# A nanobody against a Spiribacter AIG2-like domain

A protein surface that mixes charged and hydrophobic groups poses a double problem: a binder has to cover the greasy side chains while replacing the water it strips from the polar ones. The site here, on a gamma-glutamylcyclotransferase AIG2-like domain-containing protein from Spiribacter, was such a surface. Every judgment of binding came from a prediction, and the structures were likewise computed rather than measured.

Target sequence: MKRIFVYGLLRPGFEGAGLLGDARPLGAATTSGLLYDLGGYPGLVPGAGVVHGEICAVDDTRLPALDAFEDYNPADPAGSLYIRTAMTAWLVASGEAIPVQAYRYNRPVPEHAWIPDGDYARYAAGRG

Starting nanobody: QVQLQESGGGLVQPGGSLRLSCAASGSISNFNSMGWYRQTPGNQRELVATITRGGMAAYADSLKGRFTISRENAENTVYLQMNSLKPEDTAIYYCKYKQLEDGILVVDYWGQGTQVTVSS

Computed backbone of the complex, before any changes:
């Protein structure tokens, strides 16, 4: 079992949600970082901000499919679009700190495309 | 600009097979992935399968191993082999091409869609 913080296209209602199958939700969460709009894809990068998402528990057997969807090749992290990276997330309901993995963006960001409130679901809802 | 040419849809009986194809042409970047999505009336478009340029594939859990995605990089063409088709597989199937442009922007291109109908 791995705990995955999802903040973008893997969230419920987004195009990658079907890859999670029957993953067990732990609830809404935040993590530290900055969020950028990469052209209809969110990119989480290191920084002094708050990013909103949720934590779900997934069987390890699902990781290859999630990695493929995020264009993360574990054999070539430097050549990957995203890298599955260990970090801490905090459950909104309890404030509990949870060790998680998340897909951090691994390319330069368009600096003017910063998402100030760090919430891609809300950002995307305003775009259609 | 990237253009997508889809083919291979149609009408098939339950238990039958179809092979979808989608060729991408135009301004192709070296960082790309391709995939198939499907949509039924009144529902959101859902992922069927995706494949990276390096050949790493992902499938939606609901397919139960009945579909296989593959690609031919020399022609930028993606295929979806659909076996053991069921009435619930009836949908419009869309090709998606994703690439990194200008080193920064992730851009999606969508095909026009091809109807797959599985009738009992």
């Amino acid at each position: 079992m791995k705990r995955i913080f999802v903040y973008g296209l893997l969230r419920p209602g987004f195009e990658g949600a079907g890859l999670l199958g029957d993953a067990r939700p732990l609830g809404a969460a935040t993590t530290s970082g900055l969020l950028y709009d990469l052209g209809g894809y969110p990119g989480l990068v290191p920084g002094a901000g708050v990013v909103h998402g949720e934590i779900c528990a997934v069987d390890d057997t699902r990781l290859p499919a999630l990695d493929a969807f995020e264009d993360y090749n574990p054999a070539d992290p430097a050549g990957s679009l995203y890298i599955r990276t260990a970090m801490t997330a905090w459950l909104v309901a309890s404030g509990e700190a949870i060790p998680v993995q998340a897909y951090r963006y691994n390319r330069p960001v368009p600096e003017h495309a910063w998402i100030p409130d760090g919430d891609y679901a809300r950002y995307a809802a305003g775009r259609g | 600009q990237v253009q997508l040419q889809e083919s291979g849809g149609g009408l098939v009986q339950p238990g039958g097979s179809l092979r979808l194809s989608c060729a991408a042409s135009g301004s192709i970047s070296n960082f790309n992935s391709m995939g198939w999505y499907r949509q039924t009336p009144g529902n959101q478009r859902e992922l069927v399968a995706t494949i990276t340029r390096g050949g790493m594939a992902a499938y939606a859990d609901s397919l139960k191993g009945r579909f296989t995605i593959s690609r031919e990089n020399a022609e930028n063409t993606v295929y979806l082999q659909m076996n053991s088709l069921k009435p619930e597989d009836t949908a419009i199937y869309y090709c998606k091409y994703k690439q990194l442009e200008d080193g920064i922007l992730v851009v999606d291109y969508w095909g026009q869609g091809t109807q797959v109908t599985v009738s009992s």

Numbering ran sequentially along each chain, without an antibody scheme. Each step edited the template, meaning the best design so far.

## CDR2 and CDR3 across the site

The first step, G54D, strengthened the modelled interaction and gave a new template. The CDR2 glycine had no steady partner, whereas aspartate formed a hydrogen bond with target N73. A carboxylate is a good acceptor for an asparagine amide, which probably explained the gain.

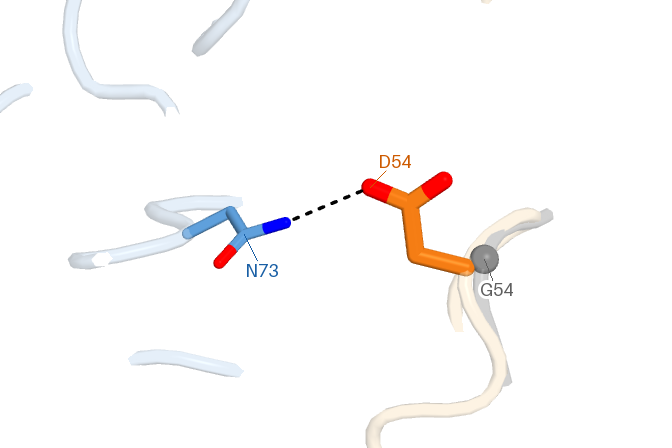
G54D beside target N73, with the old residue in gray, the new side chain in orange and the target in blue. These views use one predicted model apiece and draw its polar contacts as dashes; the text goes by what most predictions agree on, which may be fewer bonds.

Pairing A58P in CDR2 with I104L in CDR3 was strongly disfavored by the calculation. Proline touched target A68 as well as A65, and residue 104 shifted from target P110 to P108. Meanwhile, binder T52 left target D71, and framework D61 lost its backbone hydrogen bond to target G18. Proline may have distorted the backbone, but neither edit was tested alone.

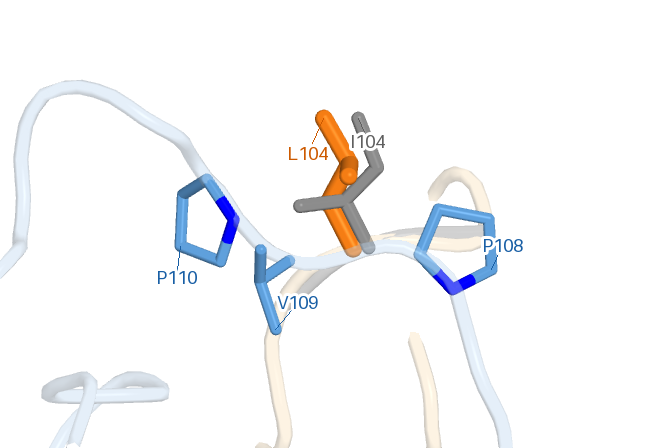
I104L with target P108, V109 and P110.

With D54H and D108F, the modelled interaction became much weaker. Histidine gave up the bond to target N73. In CDR3, phenylalanine still lay against target Y41 but could not hydrogen-bond to it, and binder K96 lost its own bond to that tyrosine. Polar losses at both places plausibly contributed.

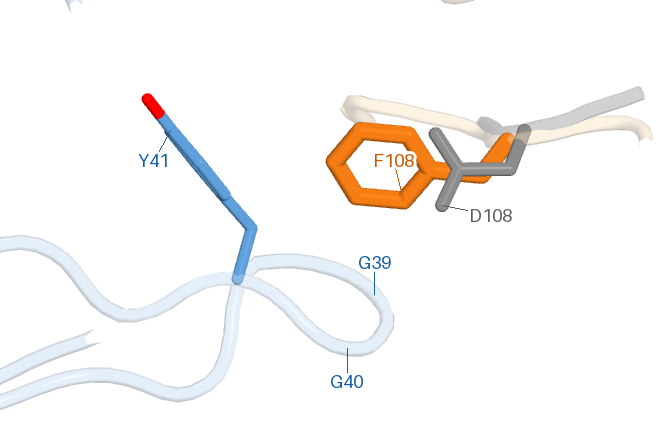
D108F with target G39, G40 and Y41.

## CDR1 and the CDR3 backbone

F31I together with G103D left the prediction essentially unchanged. The CDR1 phenylalanine had rested on target D71, S80, L81 and R107, while isoleucine only grazed G79 and R107. CDR3 residue 103 stayed at the fringe of target R107 and P108. The contacts did not explain why losing the ring seemed to cost so little.

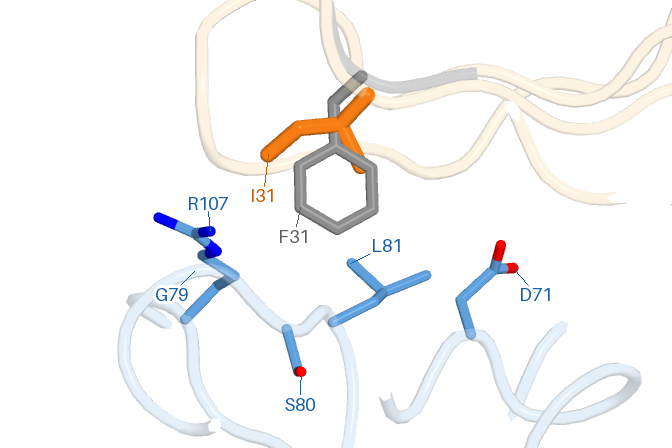
F31I with target D71, G79, S80, L81 and R107.

Next door in CDR1, N32Y was expected neither to help nor to hurt, and was not kept. Asparagine had only brushed target D71, whereas tyrosine packed against D71 and L81. Binder S33, L47 and R53 gained hydrogen bonds, but binder F31, T52 and L100 lost some packing, perhaps an even trade.

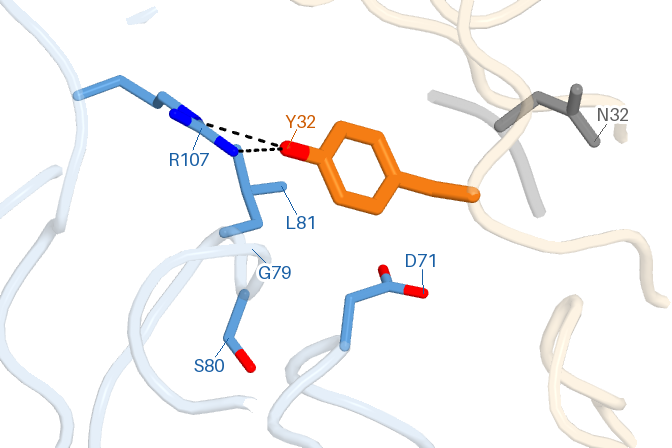
N32Y with target D71, G79, S80, L81 and R107.

The CDR3 edit L105P greatly weakened the modelled interaction. Leucine had made only glancing contact with target L38 and P110, but its neighbors were more engaged. With proline, binder I104 came off P110 and binder V106 lost its backbone hydrogen bond to L38. Proline's restricted geometry probably prevented the loop from lining up with the target backbone.

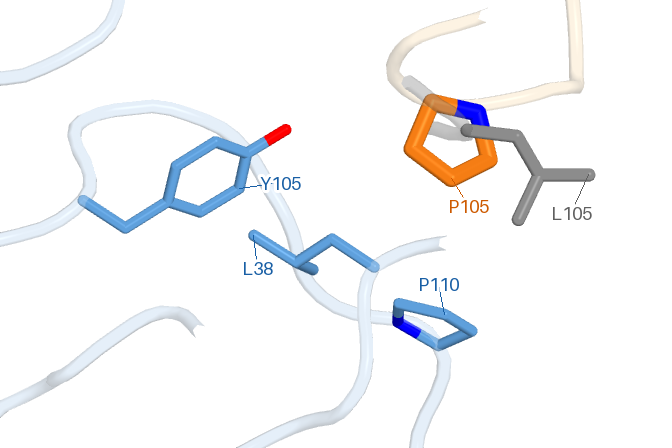
L105P with target L38, Y105 and P110.

The calculation was indifferent to F31E. Glutamate exchanged the ring's broad packing for a salt bridge to target R107. Since isoleucine had also been tolerated in a paired edit, this position seemed to ask for no particular chemistry.

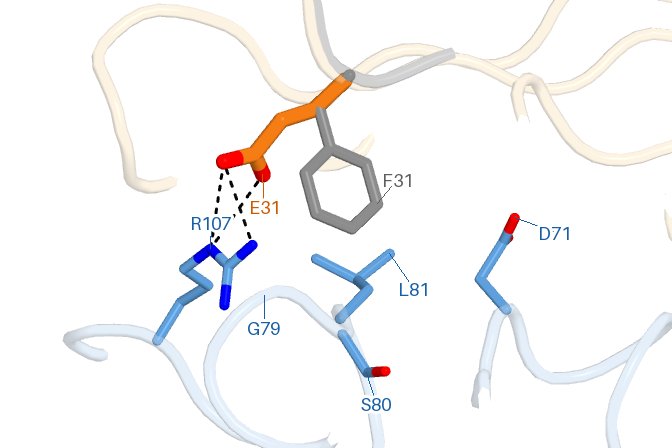
F31E with target D71, G79, S80, L81 and R107.

A58R combined with V106G was expected to hurt badly. In the template, binder A58 touched target A65, while V106 lay against target Y41 and bonded to the L38 backbone. The variant could not be placed reliably, so its contacts were unknown. Crowding by arginine and loosening of CDR3 by glycine were both possible causes.

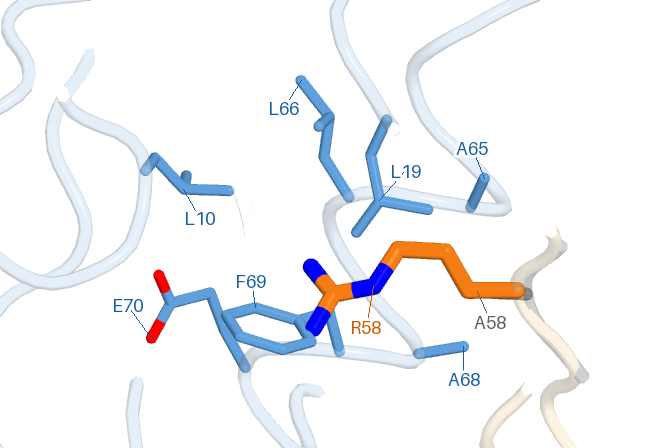
A58R, with the variant laid onto the earlier design's pose, near target L19, A65, A68 and F69.

I104T made no appreciable difference to the modelled interaction. Threonine traded target P110 for P108 and V109, and a backbone hydrogen bond to target Y105 appeared, while binder F31 lost target S80. A large hydrophobic side chain was apparently unnecessary here.

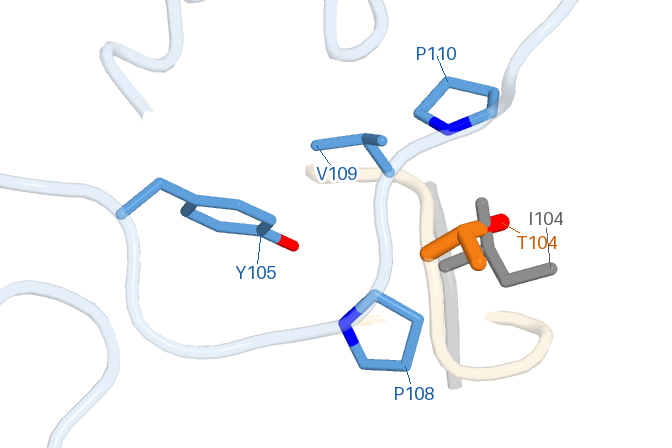
I104T with target Y105, P108, V109 and P110.

## Around target D71 and Y41

The calculation disfavored S33H in CDR1. Serine had scarcely reached target D71, whereas histidine hydrogen-bonded to it and packed against both D71 and F69. The only loss was between binder F31 and target S80, which had also occurred in neutral steps, so the contacts did not account for the result.

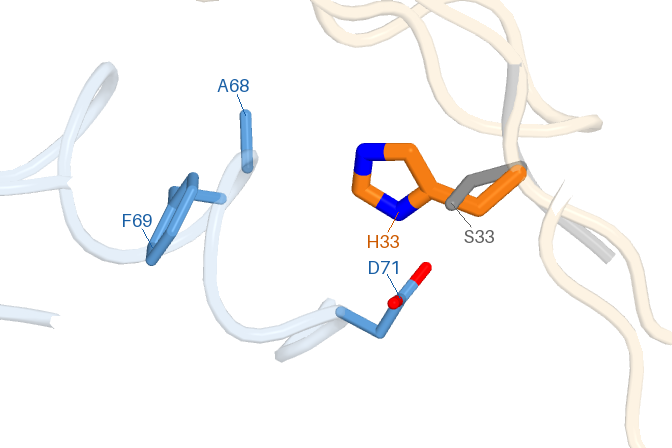
S33H with target A68, F69 and D71.

After K98V in CDR3, the modelled interaction was weaker. Lysine had lain along target Y41, and in the starting model it also formed a salt bridge with target D71. The variant adopted a different pose, with valine against target S32, G47 and A48. Lysine's long aliphatic stem and charged tip may have helped specify the original orientation.

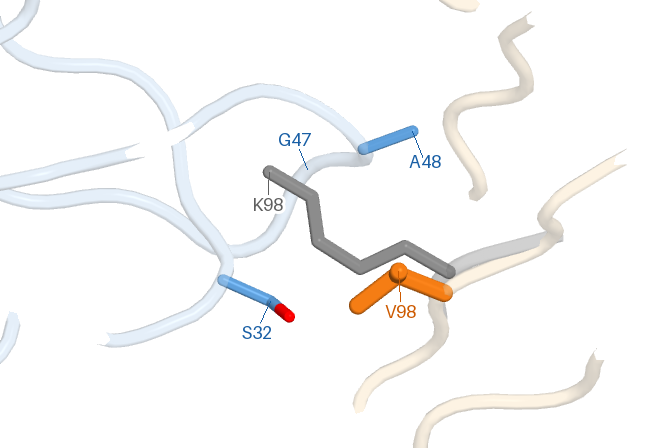
K98V, with the old binder laid onto the new pose, near target S32, G47 and A48.

D108V was expected to hurt. Valine preserved the packing against target Y41 but dropped the hydrogen bond, just as phenylalanine had. Made alone, this edit gave cleaner evidence that position 108 benefited from a polar partner for the tyrosine.

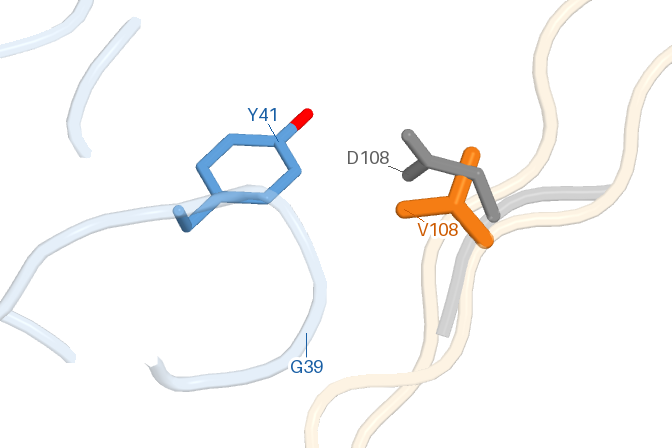
D108V with target G39 and Y41.

## The CDR3 flank along target L38

A57T in CDR2 with I104G in CDR3 was favored by the calculation, and both joined G54D in the template. Residue 57 remained marginal, now brushing target P64 as well as A65 and A68. Glycine gave up firm contact with target P110, while binder L105 settled onto target L38. A more flexible loop might have allowed that adjustment, although the contributions of the two edits could not be separated.

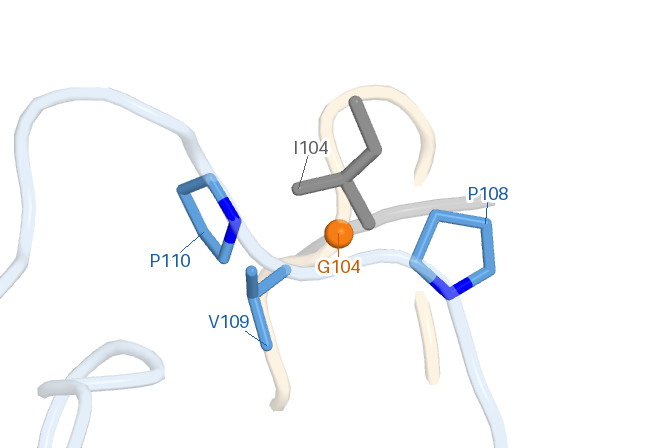
I104G with target P108, V109 and P110.

With V106L, the prediction held level and valine was retained. Leucine kept the backbone bond to target L38 and the packing against L38 and Y41, and also reached target L81. However, binder L100 lost L81, and binder K98 lost its polar links to target F69 and D71. The extra bulk appeared merely to redistribute contacts.

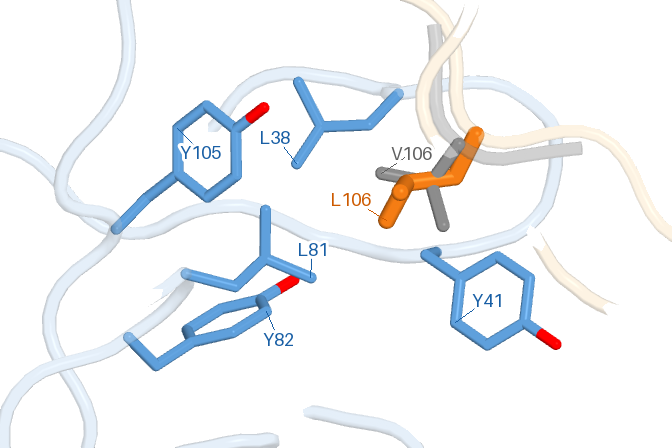
V106L with target L38, Y41, L81, Y82 and Y105.

## CDR1, CDR2 and the target helix

N32Y, tried on the updated template, made the modelled interaction stronger and was carried forward. Where asparagine had only grazed target D71, tyrosine packed against D71, S80 and L81 and hydrogen-bonded to target R107 and the G79 backbone. Binder S33 and R53 again gained hydrogen bonds, though R53 approached the like-charged target R107 and binder F31, T52 and M56 shed some packing. The tyrosine's own hydrogen bonds had been absent on the earlier template, suggesting that the intervening edits let it seat better.

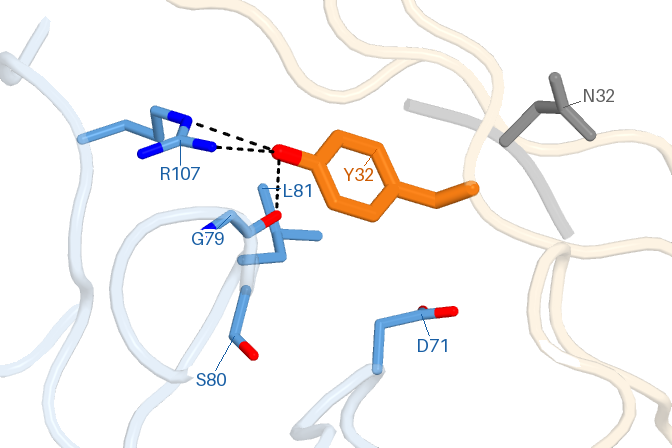
N32Y among target D71, G79, S80, L81 and R107.

Y32H plus A58F was heavily disfavored by the calculation. Histidine held none of the tyrosine's contacts steadily. Phenylalanine added target A68 to A65, but binder M56 lost A68 and framework L47 lost target L19, while binder G104 gained a backbone bond to target Y105. Either the missing tyrosine or crowding at the helix could have been responsible.

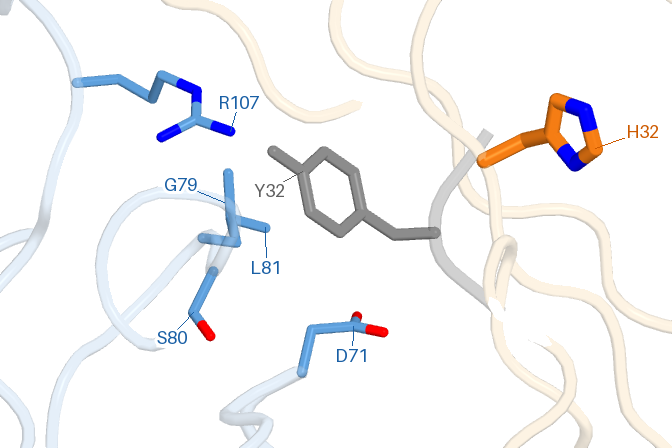
Y32H with target D71, G79, S80, L81 and R107.

The CDR2 edit T50L had little predicted effect and was not adopted. Threonine had just skimmed target F69, whereas leucine packed against A68 and F69. The hydrogen bond from binder S33 to target D71 disappeared, possibly cancelling the hydrophobic gain.

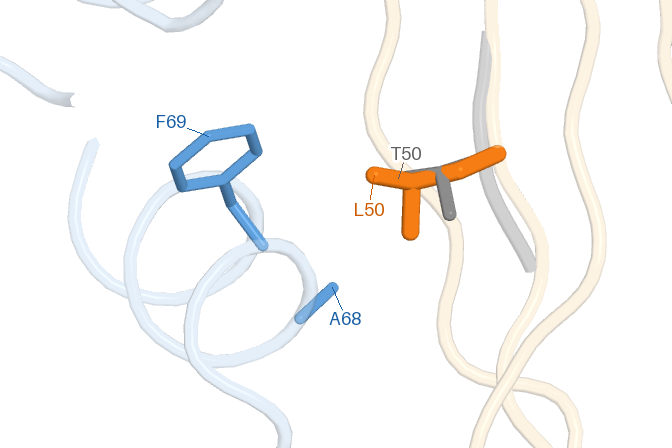
T50L with target A68 and F69.

## The whole interface

The best design carried N32Y, G54D, A57T and I104G. Its modelled interaction was much stronger than that of the starting nanobody, and its interface was predicted with confidence.

Final nanobody: QVQLQESGGGLVQPGGSLRLSCAASGSISNFYSMGWYRQTPGNQRELVATITRDGMTAYADSLKGRFTISRENAENTVYLQMNSLKPEDTAIYYCKYKQLEDGGLVVDYWGQGTQVTVSS

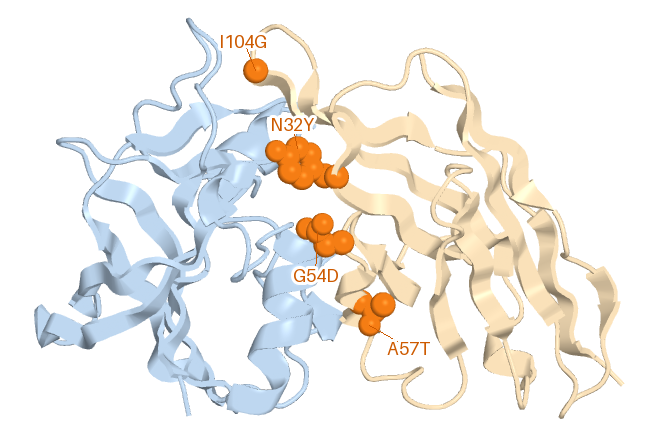
The final complex, with the target in pale blue, the binder in pale orange and side chains that differ from the start as orange spheres.

The predictions favored a binder that gave this target's polar groups specific partners. That meant an acceptor at 54 for target N73, aspartate at 108 for target Y41, and lysine at 98 spanning target Y41 and D71. Once T57 and G104 were present, it also meant tyrosine at 32, combining ring packing with hydrogen bonds. Binder Y37 and K96 engaged target E15, D61 paired with target R62, and L47 covered target L19 and F69, although none of these positions was edited.

In CDR3, the favored arrangement placed hydrophobic L105 and V106 against target L38, with the backbone hydrogen bond intact. Binder positions 31, 50 and 104 tolerated some variation. The calculations argued against proline at 105, histidine at 33, valine at 98 and hydrophobic replacements at 108. Alanine remained the safest choice at 58, since every variant that replaced it was predicted to be much weaker, though each also carried a second edit.